Student: How does a binder grip a helical surface where small hydrophobic patches lie among charged and polar side chains? That is the problem for a nanobody against a bacterial four helix bundle protein.

Target: MTSQIRRACVSIPANIAEGCGRDGNAELSRFLQIALGSATELEYHVLLARDLDMLTAKDHDWLNSQIDEITKMLISLIQKIRQS

Starting nanobody: EVQLQASGGGLVQAGGSLRLSCAASGRTIHTFTMAWFRQAPGKEREFVTAIDLIDGTTSYTDSVKGRFTISRDNAKNTVYLEMNSLKPEDTAVYYCATTRNISFSDDIRVEDMNYWGQGTQVTVSS

In silico complex, binder last:
């Protein structure tokens, strides 16, 4: 398991950390999809918070870039696992 | 917010073909299914086909299997619907839609979609 997977597991909710500790691509894929769902919900809330002027443009852009990086990594990992 | 633009509709004789396009633009928020629905006059909007934007898995309603093909341009935020062997029963306004929902299923419903295009008219004459 790559350092990218370990970092994602540490930085994402406990259900993802549980998946990384398991021996099986099916379980890992399920926990990665849950993590992707959480990232997607956060992405939506950040967008909404900006639209409601609860975030500055600078804070929105920073948060969105962090979420986007995590989202792209999760999508890539899910794709890779599904191909195996 | 995501904006969807469906295009490519028109009038065609039975047995003919059309290619619809659905281009996504606007704010960059991730969505994970792109789907086509259609609504004939006096009927409810119904599912036609969908593609999983994560891995390219496709689903089709039974009445279009073998005749319609959904595909995606990996370089663009665009999906296509190739419609072959068109029948008068295919006459409808065709809508593209997308959702933030990660789950891809064979039971894709109108209420599962977050963003809708305006639709494009397809008319198949006998």
């Amino acid at each position: 398991m790559t350092s990218q997977i370990r970092r994602a597991c540490v930085s994402i909710p406990a259900n993802i950390a549980e998946g990384c500790g398991r021996d099986g691509n099916a379980e890992l894929s399920r926990f990665l999809q849950i993590a992707l769902g959480s990232a997607t919900e956060l992405e939506y809330h950040v967008l909404l918070a900006r639209d409601l002027d609860m975030l500055t443009a600078k804070d929105h852009d920073w948060l969105n870039s962090q979420i986007d990086e995590i989202t792209k990594m999760l999508i890539s990992l899910i794709q890779k696992i599904r191909q195996s | 917010e995501v904006q969807l633009q469906a295009s490519g509709g028109g009038l065609v004789q039975a047995g003919g073909s059309l290619r619809l396009s659905c281009a996504a633009s606007g704010r960059t928020i991730h969505t994970f299914t792109m789907a086509w629905f259609r609504q004939a006059p006096g009927k409810e909007r119904e599912f036609v086909t969908a593609i999983d934007l994560i891995d390219g898995t496709t689903s089709y309603t039974d009445s279009v299997k073998g005749r319609f093909t959904i595909s995606r341009d990996n370089a663009k935020n665009t999906v296509y619907l190739e419609m072959n062997s068109l029948k008068p029963e295919d006459t409808a306004v065709y809508y593209c839609a997308t959702t933030r929902n990660i789950s891809f299923s064979d039971d894709i419903r109108v209420e599962d979609m977050n963003y809708w295009g305006q639709g494009t008219q397809v008319t198949v004459s006998s």

Tutor: It has to cover the patches while giving the polar groups partners to replace their water. All structures here are models, and each effect on binding comes from calculation, not experiment. Numbering is sequential along each chain, with no antibody scheme. Each design is compared with the parent sequence, the best so far.

Student: The binder's Thr31, in CDR1, has no steady target contact. Should I worry that T31L might harm binding?

Tutor: Yes, binding is predicted to worsen, and the model cannot place the binder reliably. The contacts don't explain why. We keep threonine.

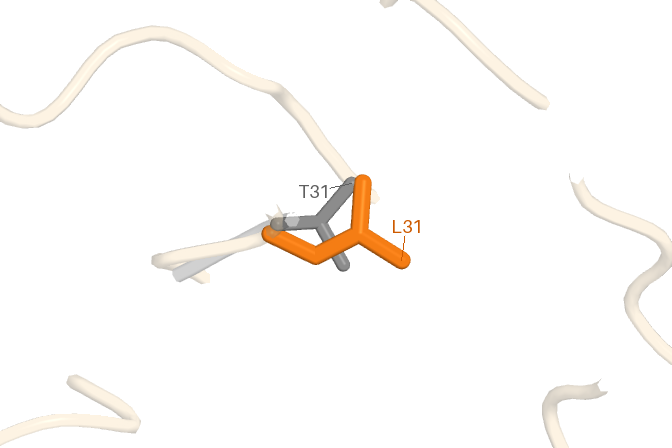
T31L, with no target residue near enough to draw; close-ups show old side chains in gray, new ones in orange and target residues in blue. These views use one predicted model apiece and draw its polar contacts as dashes; some don't hold up in repeat predictions, and the text doesn't count them.

Student: Next door, Phe32 rests on the target's Leu36, Thr40 and Ile75. Say what F32Y does to the interaction.

Tutor: Nothing notable; the predicted interaction holds. Tyrosine keeps those contacts and adds a hydrogen bond to Thr40, which may only repay the cost of taking its hydroxyl out of water. Phenylalanine stays.

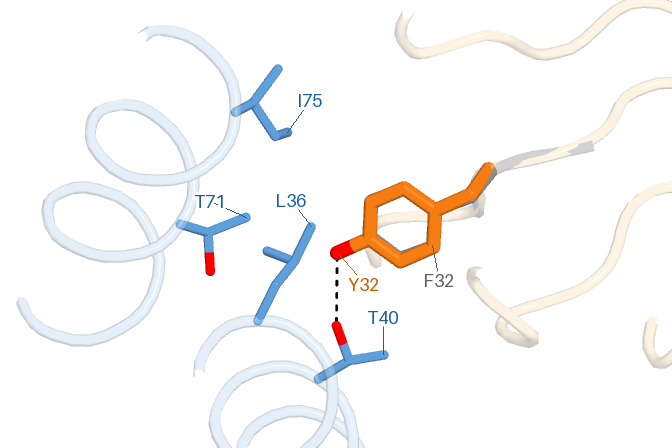
F32Y beside target Leu36, Thr40, Thr71 and Ile75.

Student: Arg27 in CDR1 touches the target's Leu47 and forms a salt bridge with its Asp51. Arg100 in CDR3 lies against target Thr40 and Tyr44. Which way would R27Y+R100Y move binding?

Tutor: Sharply downward, in the prediction, with no dependable binding arrangement. Removing both positive charges near acidic target residues may be costly, but this design cannot apportion the blame.

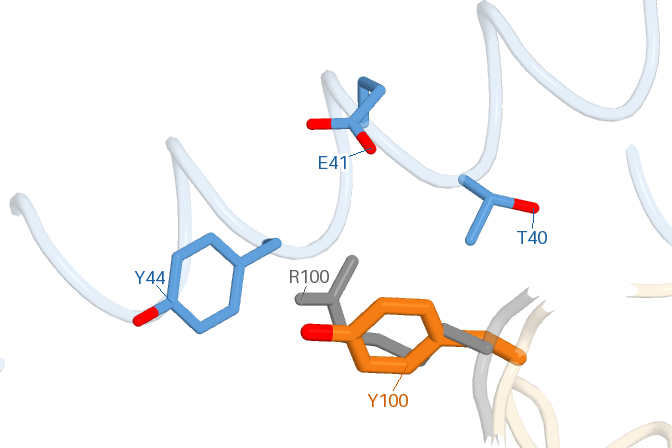
R100Y laid onto the earlier pose, near target Thr40, Glu41 and Tyr44.

Student: Ile54 in CDR2 makes a backbone hydrogen bond to the target's Gln79. Is the I54L version a better binder than the parent sequence?

Tutor: No, it is predicted to be poorer, and its placement is uncertain. Isoleucine branches closer to the backbone than leucine, so its shape may help position that bond.

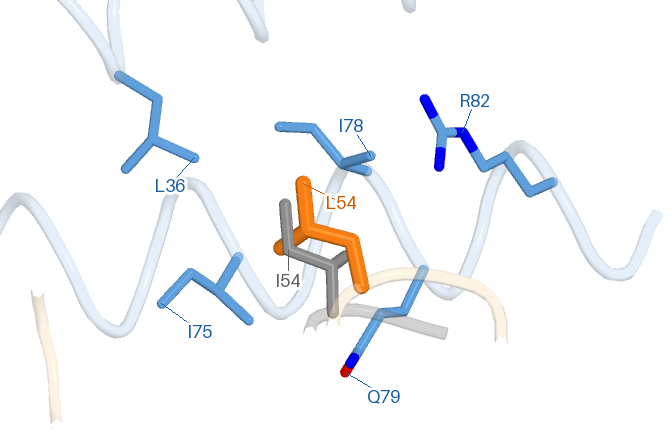
I54L near target Ile75, Ile78, Gln79 and Arg82.

Student: Ile102 in CDR3 sits against the target's Leu36 and Gly37. What consequence does I102P have?

Tutor: Predicted binding becomes stronger. Proline touches the same residues. Glycine leaves room for a close approach to the helix, which may suit a compact ring that also stiffens the loop. I102P enters the parent sequence.

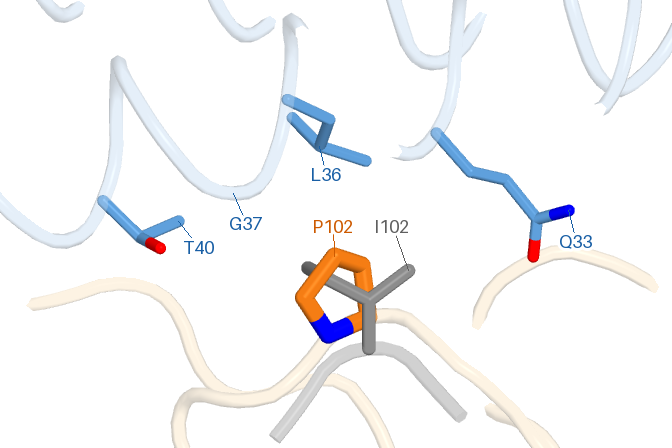
I102P against target Gln33, Leu36, Gly37 and Thr40.

Student: Arg100 now makes a backbone hydrogen bond with target Thr40 and touches Tyr44, while Asp107, also in CDR3, has no steady contact. What would you expect from R100H+D107Y?

Tutor: Probably weaker binding. Histidine only rests on Thr40, and Tyr107 finds no lasting partner. The binder's Ile29 gains target Leu47, but its Phe32 loses Thr40. Histidine's shorter reach may matter, though either replacement could be responsible. Neither is kept.

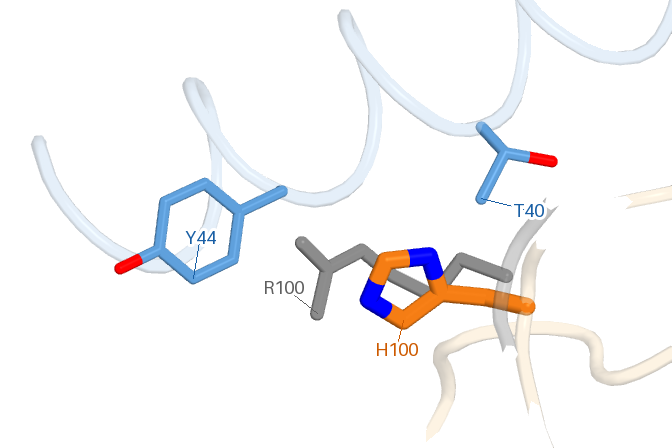
R100H near target Thr40 and Tyr44.

Student: Asp55 in CDR2 lies against the target's Arg82 and forms a salt bridge with it. Is D55E cause for worry?

Tutor: Yes, binding is predicted to worsen greatly. Glutamate keeps both interactions, but the binder's Asp52 loses its own bridge to Arg82. The extra methylene probably upsets an arrangement in which both acids share that arginine.

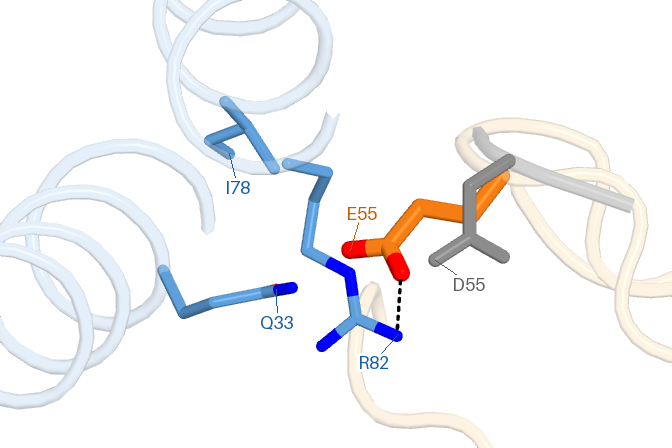
D55E near target Gln33, Ile78 and Arg82.

Student: In the current parent sequence, Arg27 touches only the target's Leu47. What does R27K do to the interaction?

Tutor: It tightens the modelled interaction. Lysine forms salt bridges with target Glu43 and Asp68 and a hydrogen bond with Asn64. The binder's Ile29 moves from Glu43 and Tyr44 to Asp68, Thr71 and Lys72, and its His30 gives up a backbone hydrogen bond to Glu43. Lysine's compact charged tip seems to fit between the acids. R27K joins I102P in the parent sequence.

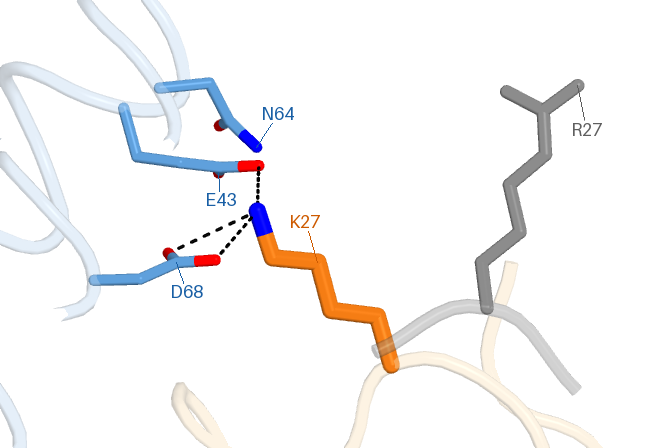
R27K with target Glu43, Asn64 and Asp68, the old binder laid onto the new pose.

Student: Arg100 now rests on target Thr40, hydrogen-bonds to its backbone and makes a salt bridge with Glu43. In what direction, if any, would R100N move binding?

Tutor: Steeply downward, the model predicts. Asparagine still touches Thr40 but makes neither polar link, and the binder's Phe32 loses Thr40. A short, neutral amide apparently cannot do the work of the long, charged arginine.

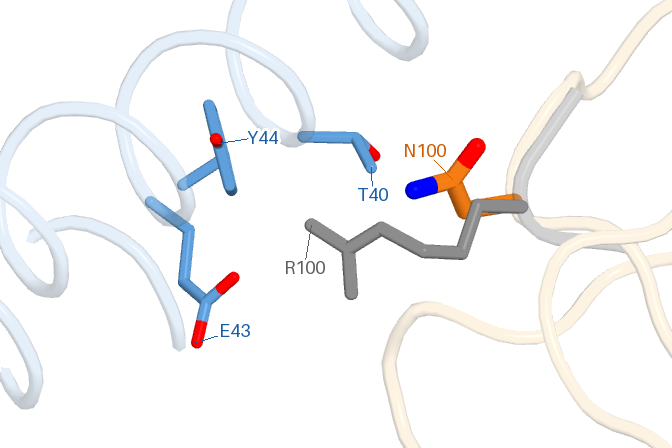
R100N near target Thr40, Glu43 and Tyr44.

Student: Phe32 still covers the target's Leu36, Thr40 and Ile75. Does F32L make a better binder?

Tutor: No, a far poorer one in the prediction, with no trustworthy placement. Since tyrosine is tolerated and leucine is not, this patch seems to need a broad aromatic ring.

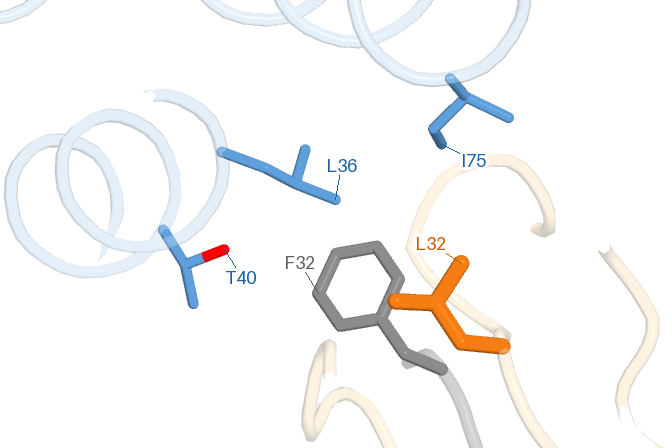
F32L beside target Leu36, Thr40 and Ile75.

Student: Asp52 in CDR2 forms a salt bridge with the target's Arg82. What follows from D52E?

Tutor: Computed binding becomes much weaker. The bridge survives, but the binder shifts. Its Ile29 and His30 gain contacts with target Glu43, while Lys27 loses Glu43, Asn64 and Asp68. Accommodating a longer acid at one end of the site seems to dislodge the other end.

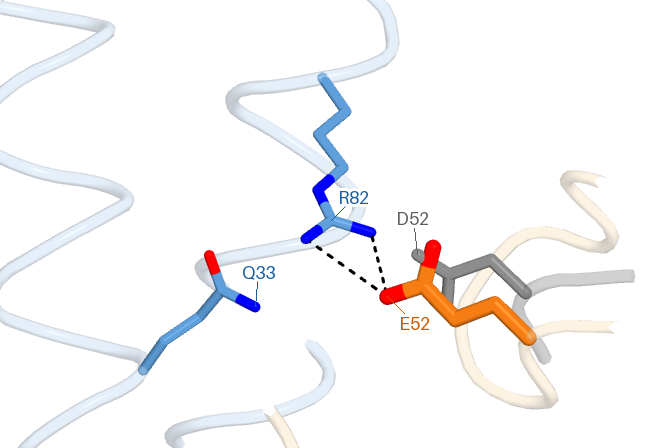
D52E near target Gln33 and Arg82.

Student: Pro102 now nestles against the target's Gln33, Leu36 and Gly37. What would you expect P102L to do?

Tutor: Probably weaken binding a great deal. Leucine retains only Leu36, and the binder's Phe32 loses target Ile75. As with the original isoleucine, a bulkier, more flexible residue seems to fit this shallow spot less well than proline.

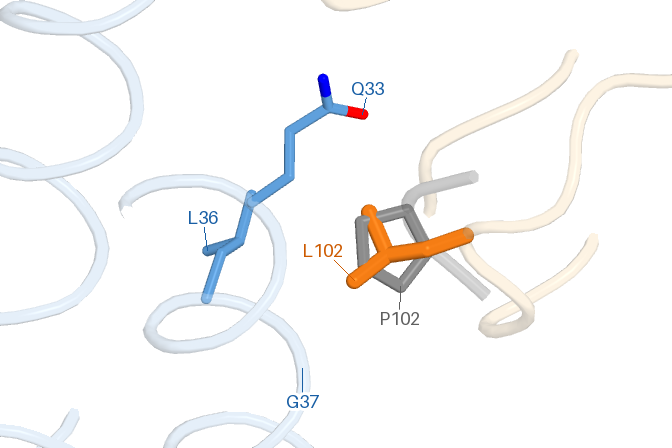
P102L beside target Gln33, Leu36 and Gly37.

Student: Back to Asp55, which touches and pairs with target Arg82. Should I be concerned about D55S?

Tutor: Yes, predicted binding is far worse. Serine touches Arg82 but has no charge to pair with it. The binder's Asp52 loses its bridge too, and Pro102 loses target Gln33. Taken with D55E, this suggests that both charge and length matter.

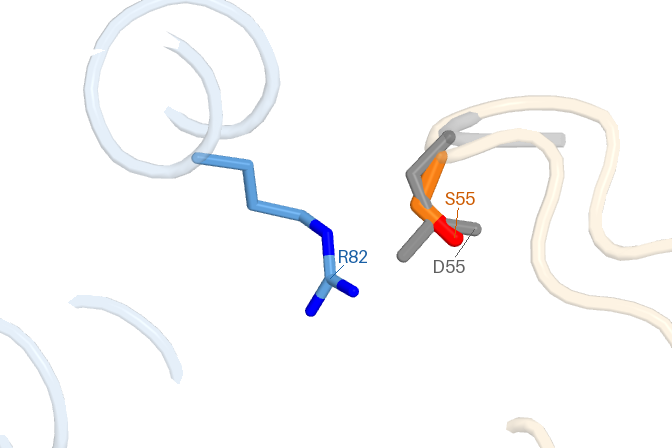
D55S beside target Arg82.

Student: Arg100 still holds the target's Thr40 and Glu43. Say what R100Y does by itself.

Tutor: It greatly loosens the predicted interaction, and no convincing pose emerges. A rigid, neutral ring cannot supply the salt bridge. This replacement might therefore account for the earlier R27Y+R100Y result, leaving tyrosine at 27 unjudged.

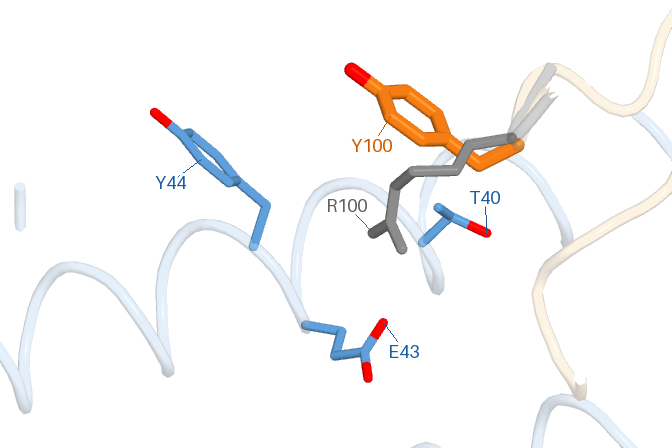
R100Y near target Thr40, Glu43 and Tyr44.

Student: With Arg100 on target Thr40 and Glu43, and Pro102 on Gln33, Leu36 and Gly37, where would R100K+P102L take binding?

Tutor: Far downward, by the calculation, and the binder's position is unresolved. P102L alone is already very damaging in the model, so we cannot tell whether lysine could stand in for arginine.

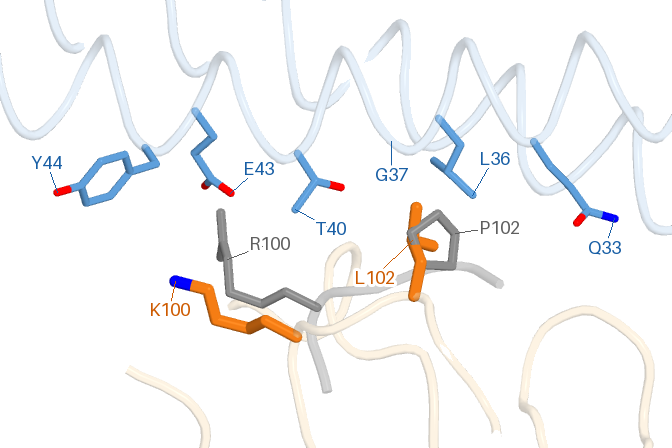
R100K+P102L near target Gln33, Leu36, Gly37, Thr40, Glu43 and Tyr44.

Student: Consider R100Q, at that same contact with target Thr40 and Glu43. Is it better than the parent sequence?

Tutor: No, it is predicted to bind much more poorly. Glutamine touches Thr40 without the hydrogen bond or the salt bridge. It is longer than asparagine yet also falls far short, which points to arginine's charged guanidinium group.

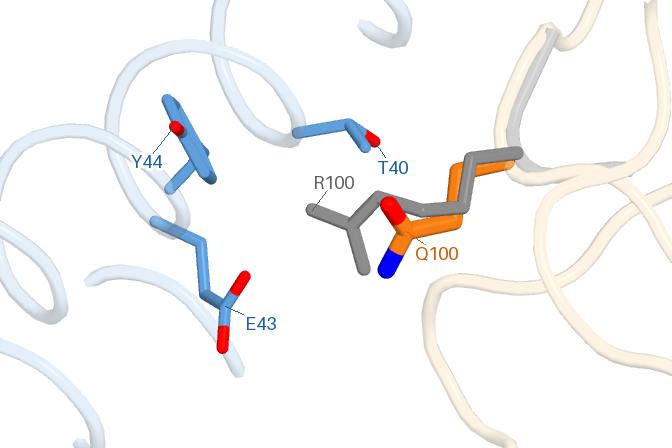
R100Q near target Thr40, Glu43 and Tyr44.

Student: Ile29 in CDR1 lies against the target's Asp68, Thr71 and Lys72. What consequence does I29Y have?

Tutor: Predicted binding becomes much weaker, and the model finds no secure placement. The ring may be too large for a spot so close against the helix.

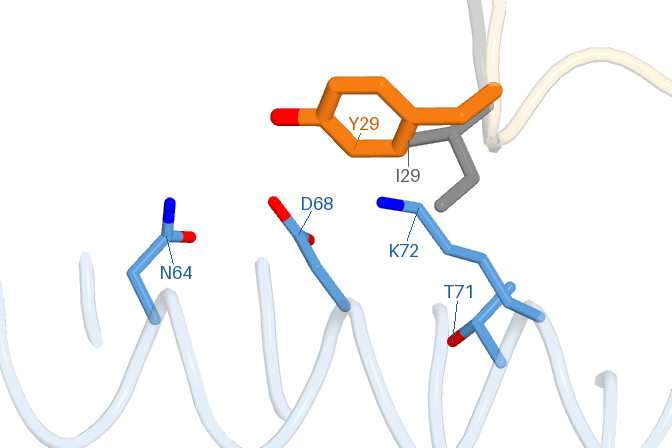
I29Y laid onto the earlier pose, near target Asn64, Asp68, Thr71 and Lys72.

Student: Ile29 keeps those neighbors, and Ser103 in CDR3 only grazes target Gln33. What would you expect from I29L+S103R?

Tutor: Probably stronger binding. Leucine touches the same target residues, and arginine likewise just brushes Gln33, so the contacts don't explain the gain. Leucine may fit more snugly, or arginine may affect the loop or overall charge, but neither is tested alone. Both enter the parent sequence.

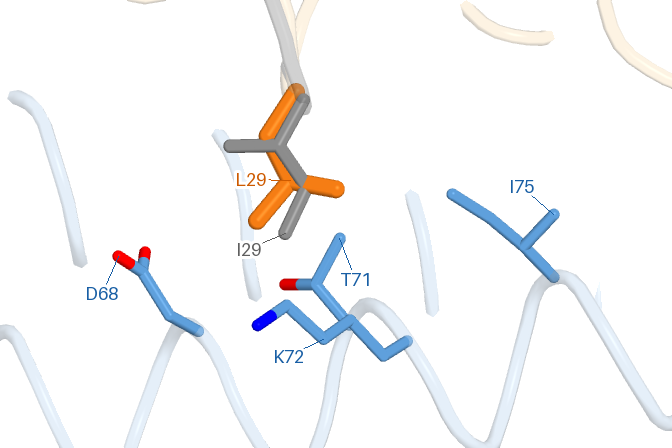
I29L beside target Asp68, Thr71, Lys72 and Ile75.

Student: Ile54 now leans on target Ile78 as well as making its backbone hydrogen bond to Gln79, and Arg103 skims Gln33. Should I worry about I54T+R103L?

Tutor: Yes, binding is predicted to worsen greatly, and the pose becomes doubtful. Threonine keeps isoleucine's branching but offers Ile78 less hydrophobic surface, while leucine removes a charge. Either could matter, and neither is kept.

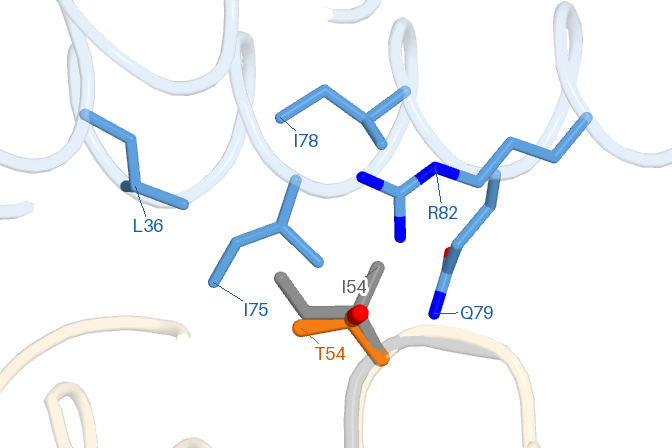
I54T laid onto the earlier pose, near target Ile75, Ile78, Gln79 and Arg82.

Student: Which design is best overall?

Tutor: The one carrying R27K+I29L+I102P+S103R. It is predicted to bind far better than the starting nanobody, and its interface is modelled with confidence.

Final sequence: EVQLQASGGGLVQAGGSLRLSCAASGKTLHTFTMAWFRQAPGKEREFVTAIDLIDGTTSYTDSVKGRFTISRDNAKNTVYLEMNSLKPEDTAVYYCATTRNPRFSDDIRVEDMNYWGQGTQVTVSS

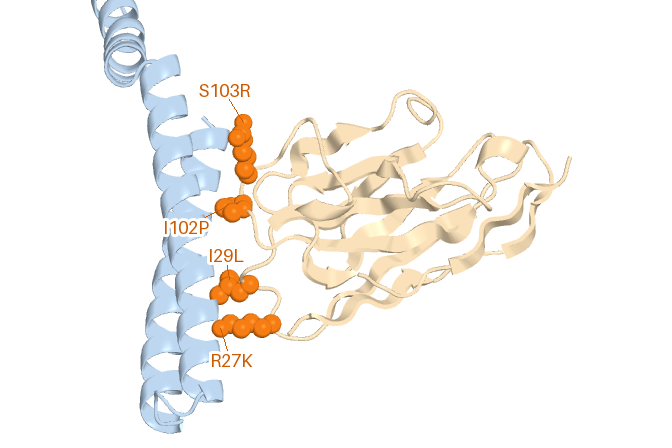
The final complex, with the target pale blue, the binder pale orange and side chains that differ from the start as orange spheres.

Student: So what does this target want from a binder?

Tutor: The predictions favor well-placed charges around a closely fitted hydrophobic center. On the acidic side, they favor lysine at binder position 27 for the target's Glu43, Asp68 and Asn64, and arginine at 100 for Glu43 and the Thr40 backbone. The binder's His30, never varied, hydrogen-bonds to target Thr40 and Asp68. At the other end, they favor short aspartates at 52 and 55, sharing the target's Arg82.

In between, they favor an aromatic ring at 32 over target Leu36, Thr40 and Ile75, proline at 102 against Gly37, isoleucine at 54 beside Ile78, and an aliphatic side chain at 29 against Thr71. Leucine at 29 and arginine at 103 are supported only as a pair.

The predictions argue against lengthening either aspartate, removing the charge at 55 or 100, putting tyrosine at 29, or putting leucine at 31, 32, 54 or 102. Even a replacement that keeps its own salt bridge can cost another residue its hold.